# Designing an antibody Fv against a VRR-NUC domain

The target is a VRR-NUC domain-containing protein.

Target sequence: MRRAAKVDANQTEIVQALRQIGCTVEHLHSVGRGCPDLLCGFRNNNYLLEVKDGSKPKSSRKLTPDQVIWHETWRGRVYVVESVDQAITVIQKG

Starting Fv: VH: EVQLQQSGAELVKAGASVKLSCPASGLDDDPYYIHWVKQRPEQGLEWIGRIYLELGVAKFDPKFQGKATITADTSSNTAYLQLSSLTSEDTAVYYCARSDYSDMEYWGQGTTLTVSS VL: DIQMTQSSSSFSVSLGDRVTITCKATEDVIFYLAWYQQKPGSAPRLLISGTSKLETGVPSRFSGSGSGKDYTLSITSLQTEDVATYYCQQTVNAPLTFGGGTKLEIK

All structures here are computed, and every statement about binding is a prediction from a modeled interface, not a measurement.

## HC CDR3, the CDR1 loops and the target's lysines

The first variant, HC D100E, leaves predicted binding about the same (HC and LC are the binder's heavy and light chains, each numbered sequentially). HC Asp100, in CDR3, forms salt bridges with target Lys58 and Lys62. Glutamate, one methylene longer, touches both lysines but bridges neither, which the starting design tolerates.

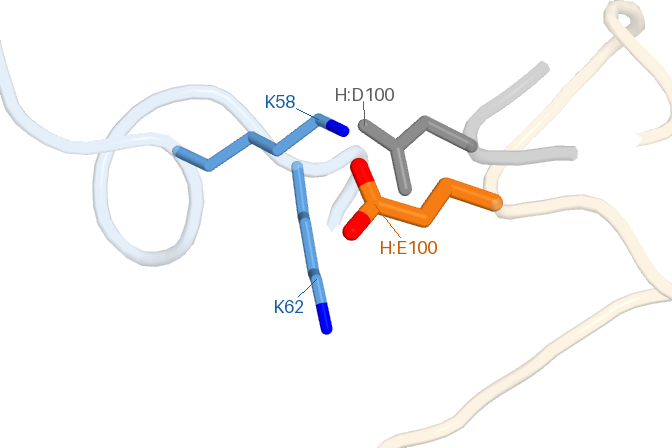
HC D100E is shown with the old side chain in gray, the new one in orange, and target Lys58 and Lys62 in blue. Dashes in these pictures mark polar contacts in a single prediction; the text counts only contacts that most of the models share.

With HC Y101K, predicted binding is essentially unchanged. The CDR3 tyrosine rests against target Leu63 and hydrogen-bonds to His71. Lysine instead pairs with target Glu82 while approaching the like-charged Arg61, so gains and losses may cancel.

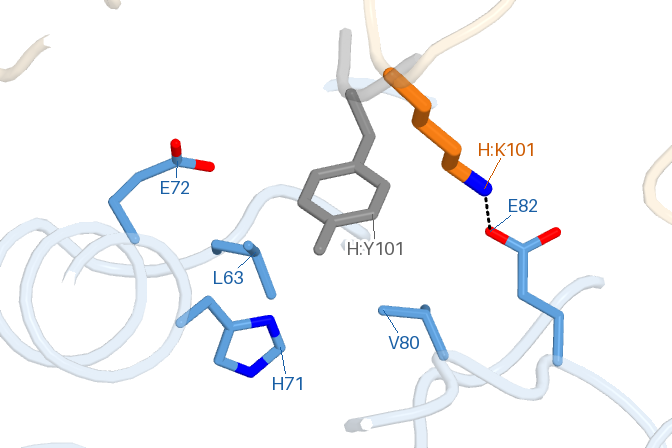
HC Y101K is shown with target Leu63, His71 and Glu82.

HC D100E + LC Y32R makes little difference to predicted binding. In LC CDR1, arginine preserves the tyrosine's hydrogen bond to the target's Val80 backbone but gives up its packing against Tyr79 and Val90. HC Glu100 bridges only to target Lys58.

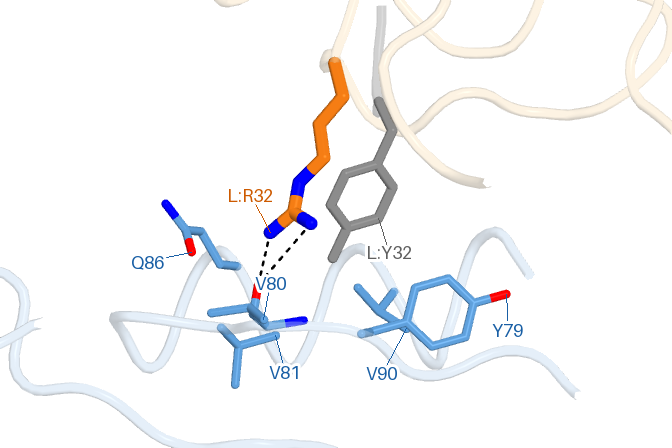
LC Y32R appears with target Tyr79, Val80 and Val90.

Predicted binding also holds level for HC D100E+Y101T. The glutamate again pairs with target Lys58, which loses its salt bridge to HC Glu105. The small threonine finds no lasting partner to replace target Leu63 and His71.

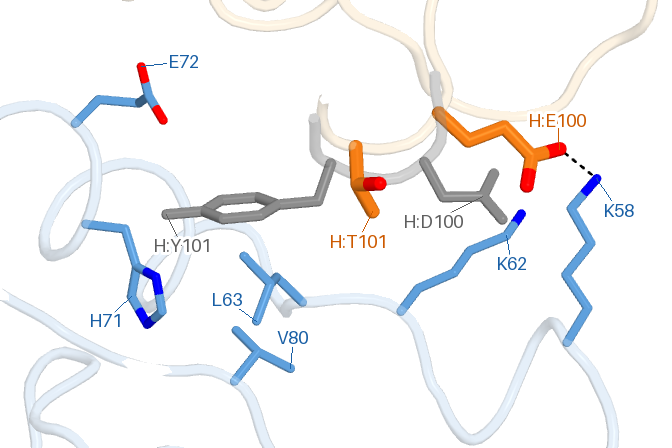
HC D100E+Y101T is shown with target Lys58, Lys62, Leu63 and His71.

LC F31N gives neither stronger nor weaker predicted binding. The CDR1 phenylalanine lies against target Thr89 and Lys93, whereas asparagine makes no consistent contact, and HC Asp100 loses its bridge to target Lys58. The contacts do not explain why this costs so little.

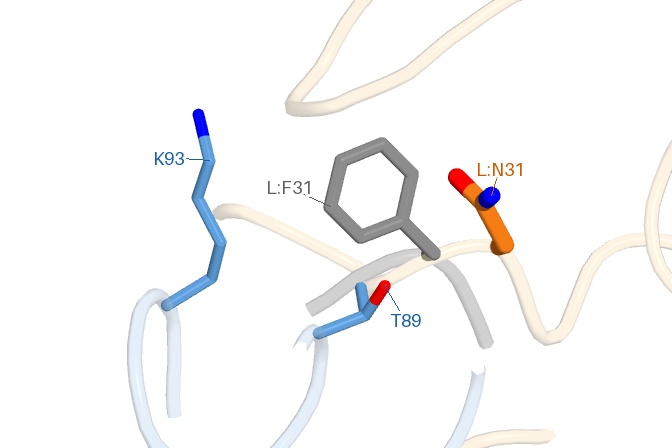
LC F31N appears with target Thr89 and Lys93.

For HC D30W + LC Y32E, predicted binding is weaker. Originally, HC Asp30 in CDR1 touches target Ser59 and pairs with Lys62, while LC Tyr32 covers target Tyr79 and Val90. The variant cannot be placed reliably on the target, so its contacts are unknown. Removing an acid beside a lysine, or adding one beside nonpolar side chains, could each be responsible.

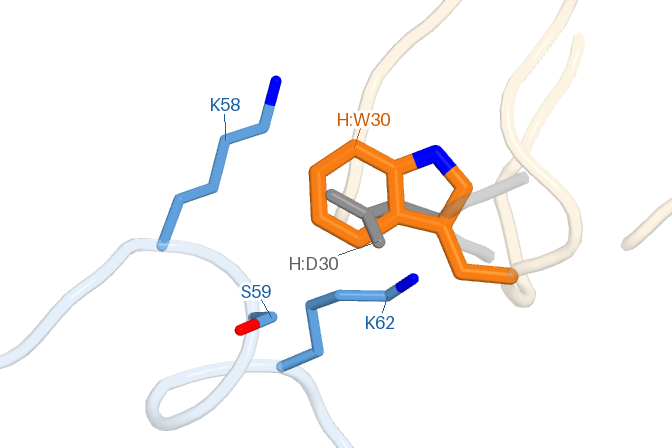
HC D30W is shown with target Lys58, Ser59 and Lys62.

HC D30S+K59S keeps predicted binding where it was. HC Ser30 still touches target Lys62, without the salt bridge. In CDR2, HC Ser59 hydrogen-bonds to target Glu72, replacing the lysine's bond to that residue's backbone. Neither original charge seems essential here, and the starting Fv remains the best design so far.

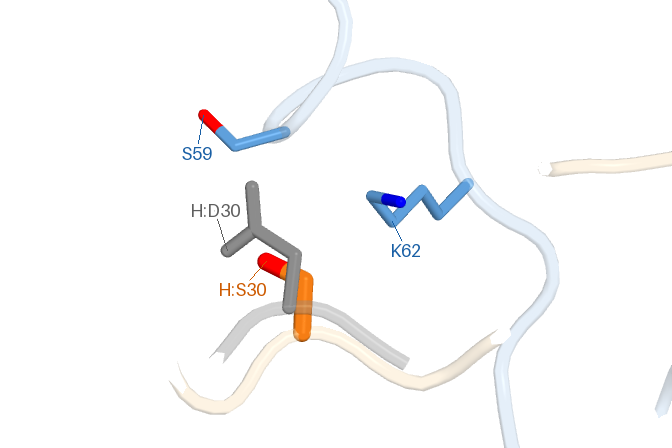
HC D30S appears with target Ser59 and Lys62.

## Around target Val68, Glu72 and Arg77

HC Y33W + LC N93D makes predicted binding stronger and becomes the best design so far. In HC CDR1, tryptophan does what tyrosine did, lying against the target helix at Val68 and Glu72 and hydrogen-bonding to the latter. In LC CDR3, Asn93 only grazes target Arg77, but the similarly sized aspartate settles against it in a salt bridge. LC Phe31 also gains contact with target Gln86 and Val90. The new charge pair is a plausible cause, though neither substitution is tested alone.

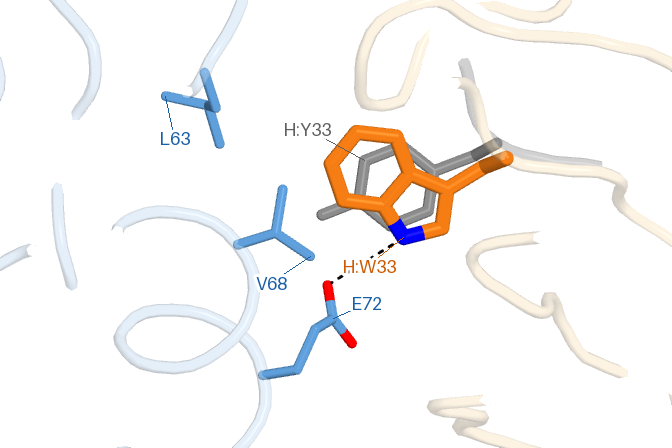
HC Y33W is shown with target Leu63, Val68 and Glu72.

Adding HC R50K+Y106F to that design has no clear effect on predicted binding. Lysine in CDR2 maintains the arginine's salt bridge to target Glu72, suggesting that either positive side chain serves. Neither ring at HC position 106, in CDR3, holds a contact with the target.

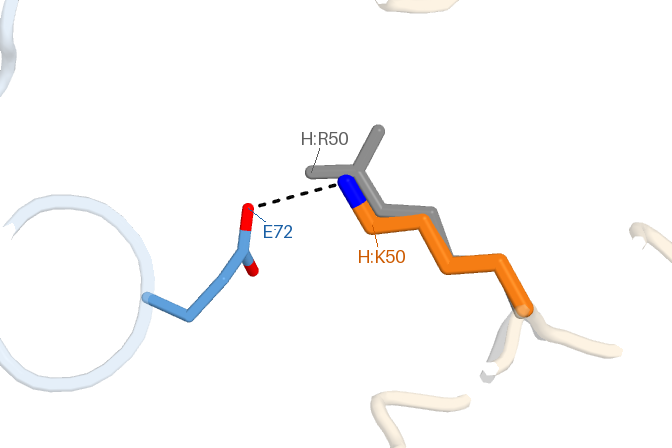
HC R50K appears with target Glu72.

## The HC loops facing target Arg61 and Lys62

Predicted binding stays about the same with HC D28M. This CDR1 aspartate only brushes target Lys62, and methionine has no regular partner, so the position is probably too peripheral to matter much.

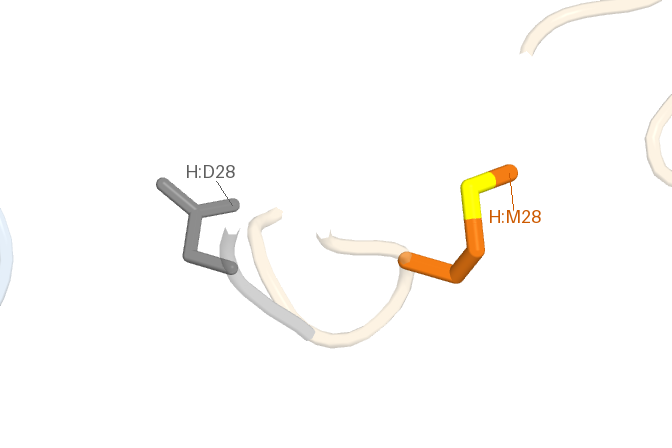
HC D28M is shown with the old binder overlaid on the new pose and no target residue near enough to draw.

HC P31D yields stronger predicted binding and is carried forward. Proline at this CDR1 position hardly reaches target Lys62, while aspartate lies against it and forms a salt bridge. HC Leu55 also picks up target Val68. The gain likely comes from placing a negative charge where it can engage the lysine directly.

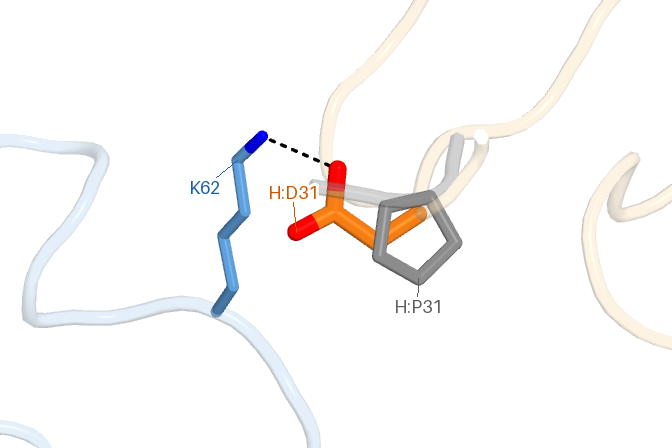
HC P31D appears with target Lys62.

With HC Y101T, predicted binding is stronger again, making this the best design so far. The tyrosine's packing against target Leu63 and Val80 and its hydrogen bond to His71 give way to a threonine contact with target Arg61. HC Trp33 also loses its hydrogen bond to target Glu72, so the contacts alone do not explain the gain. The same threonine brought no improvement alongside HC D100E in the starting design, suggesting that its value depends on its neighbors.

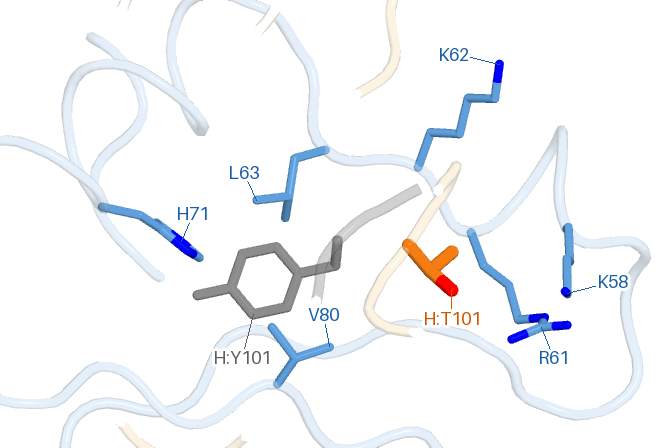
HC Y101T is shown with target Arg61, Leu63, His71 and Val80.

HC Y52H+D100E makes predicted binding far weaker. Histidine in CDR2 keeps the tyrosine's contact with target Val68. HC Glu100 touches target Lys62 without the aspartate's salt bridge, and HC Thr101 comes away from target Arg61. The visible losses are in CDR3, but this variant cannot separate the two substitutions.

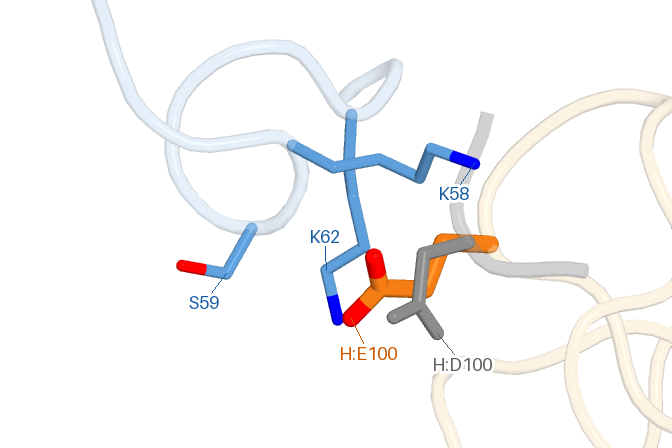
HC D100E appears with target Lys58, Ser59 and Lys62.

On its own, HC D100E gives weaker predicted binding than the best design so far. The bridge to target Lys62 and the HC Thr101 contact with target Arg61 vanish again. Since the starting design tolerated glutamate, the remodeled site may depend more on the shorter acid's geometry. The milder drop here also suggests that HC Y52H added a cost of its own.

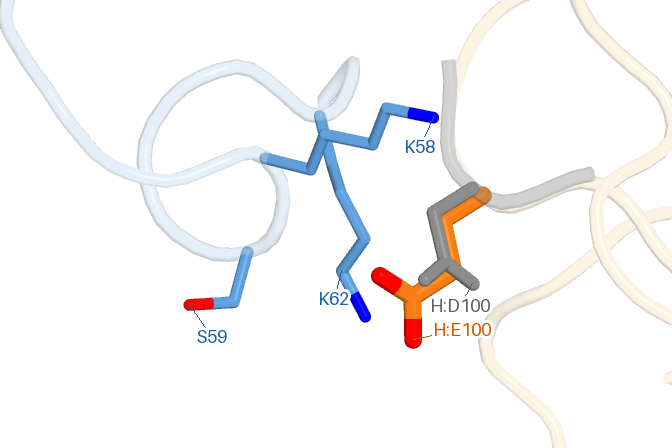
HC D100E is shown with target Lys58, Ser59 and Lys62.

## The LC loops and HC CDR2 and CDR3

Predicted binding is far weaker with LC I30L. The CDR1 isoleucine sits between a target strand and helix, touching Tyr79, Thr89, Val90 and Lys93. Leucine keeps target Tyr79 and Lys93 but trades Thr89 and Val90 for Gly94. LC Phe31 loses target Gln86 and Val90, and HC Thr101 loses target Arg61. Branching one carbon farther from the backbone probably spoils the fit, and a new salt bridge from LC Glu27 to target Arg77 does not make up for it.

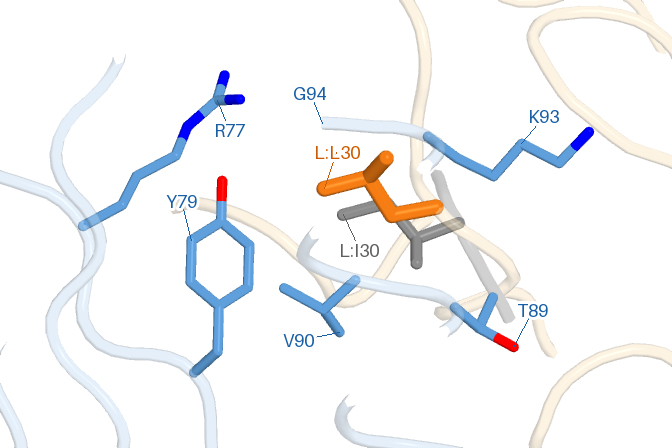
LC I30L appears with target Tyr79, Thr89, Val90, Lys93 and Gly94.

LC K53T leaves predicted binding much as it was and is not kept. The CDR2 lysine sits near the positive charge of target Arg61, while threonine stays out of contact. Any repulsion relieved is presumably mild.

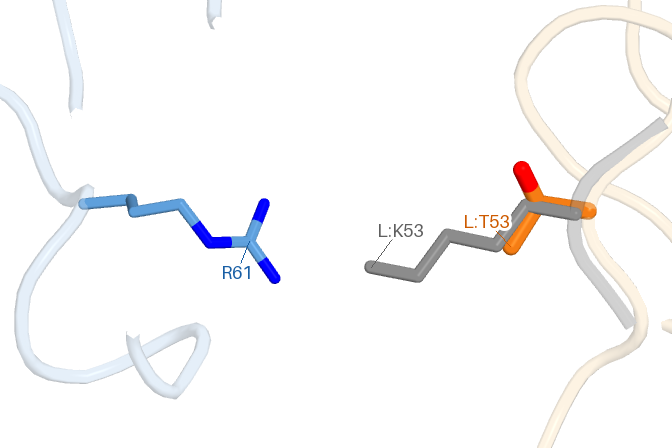
LC K53T is shown with target Arg61.

For HC L53I+D100E, predicted binding comes out weaker. Neither leucine nor isoleucine at this CDR2 position engages the target steadily. HC Glu100 touches target Lys58 and Lys62 without bridging either, and HC Thr101 again loses target Arg61. The resemblance to HC D100E alone points to the glutamate.

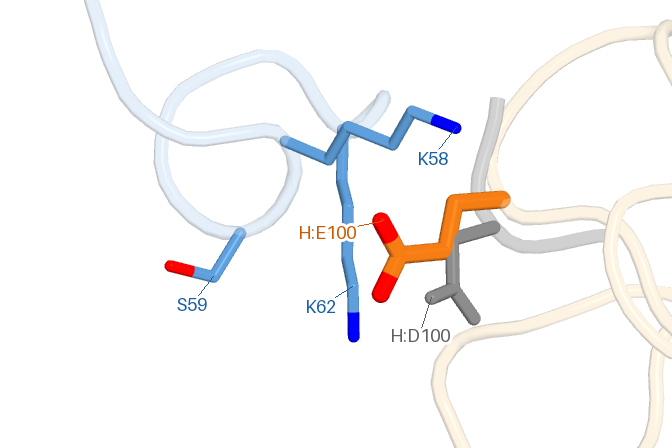
HC D100E appears with target Lys58, Ser59 and Lys62.

LC I30L+A94T results in much weaker predicted binding. LC position 94, in CDR3, makes no lasting contact with either side chain. LC Leu30 again gives up target Thr89 and Val90 for Gly94, and LC Phe31 loses target Val90, so the leucine is the likely cause.

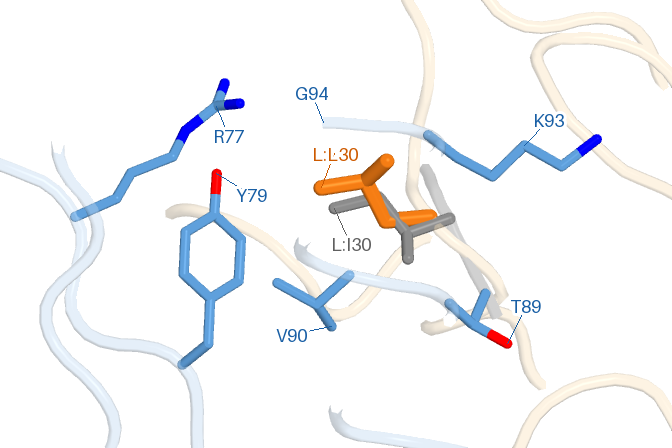
LC I30L is shown with target Tyr79, Thr89, Val90, Lys93 and Gly94.

## The whole interface

The best design overall carries HC P31D+Y33W+Y101T + LC N93D. Its predicted binding is far stronger than that of the starting Fv, and its interface is modeled with confidence.

Final Fv: VH: EVQLQQSGAELVKAGASVKLSCPASGLDDDDYWIHWVKQRPEQGLEWIGRIYLELGVAKFDPKFQGKATITADTSSNTAYLQLSSLTSEDTAVYYCARSDTSDMEYWGQGTTLTVSS VL: DIQMTQSSSSFSVSLGDRVTITCKATEDVIFYLAWYQQKPGSAPRLLISGTSKLETGVPSRFSGSGSGKDYTLSITSLQTEDVATYYCQQTVDAPLTFGGGTKLEIK

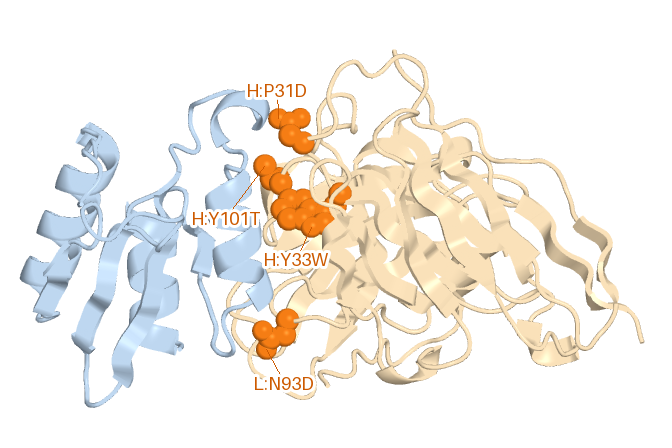
The final complex shows the target in pale blue, the binder in pale orange and the substituted side chains as orange spheres.

The predictions favor well-placed acids against the target's basic loop residues: HC Asp31 and Asp100 at target Lys62, and LC Asp93 at target Arg77, although LC Asp93 shares its credit with HC Trp33. Target Glu72 takes a positive partner, either arginine or lysine at HC position 50.

They also favor closely fitted packing. HC Trp33, Tyr52 and Leu55 cover target Val68, while the beta-branched LC Ile30, with aromatic LC Phe31 and Tyr32 beside it, covers the target patch of Tyr79, Thr89 and Val90. In this setting, a small threonine at HC position 101, against target Arg61, is preferred to tyrosine.

The substitutions to avoid are leucine at LC position 30, glutamate at HC position 100 in the improved design (especially with HC Y52H), and the pair HC D30W + LC Y32E. Against this target, even a substitution that preserves charge or hydrophobicity can weaken predicted binding when it changes a side chain's length or branching.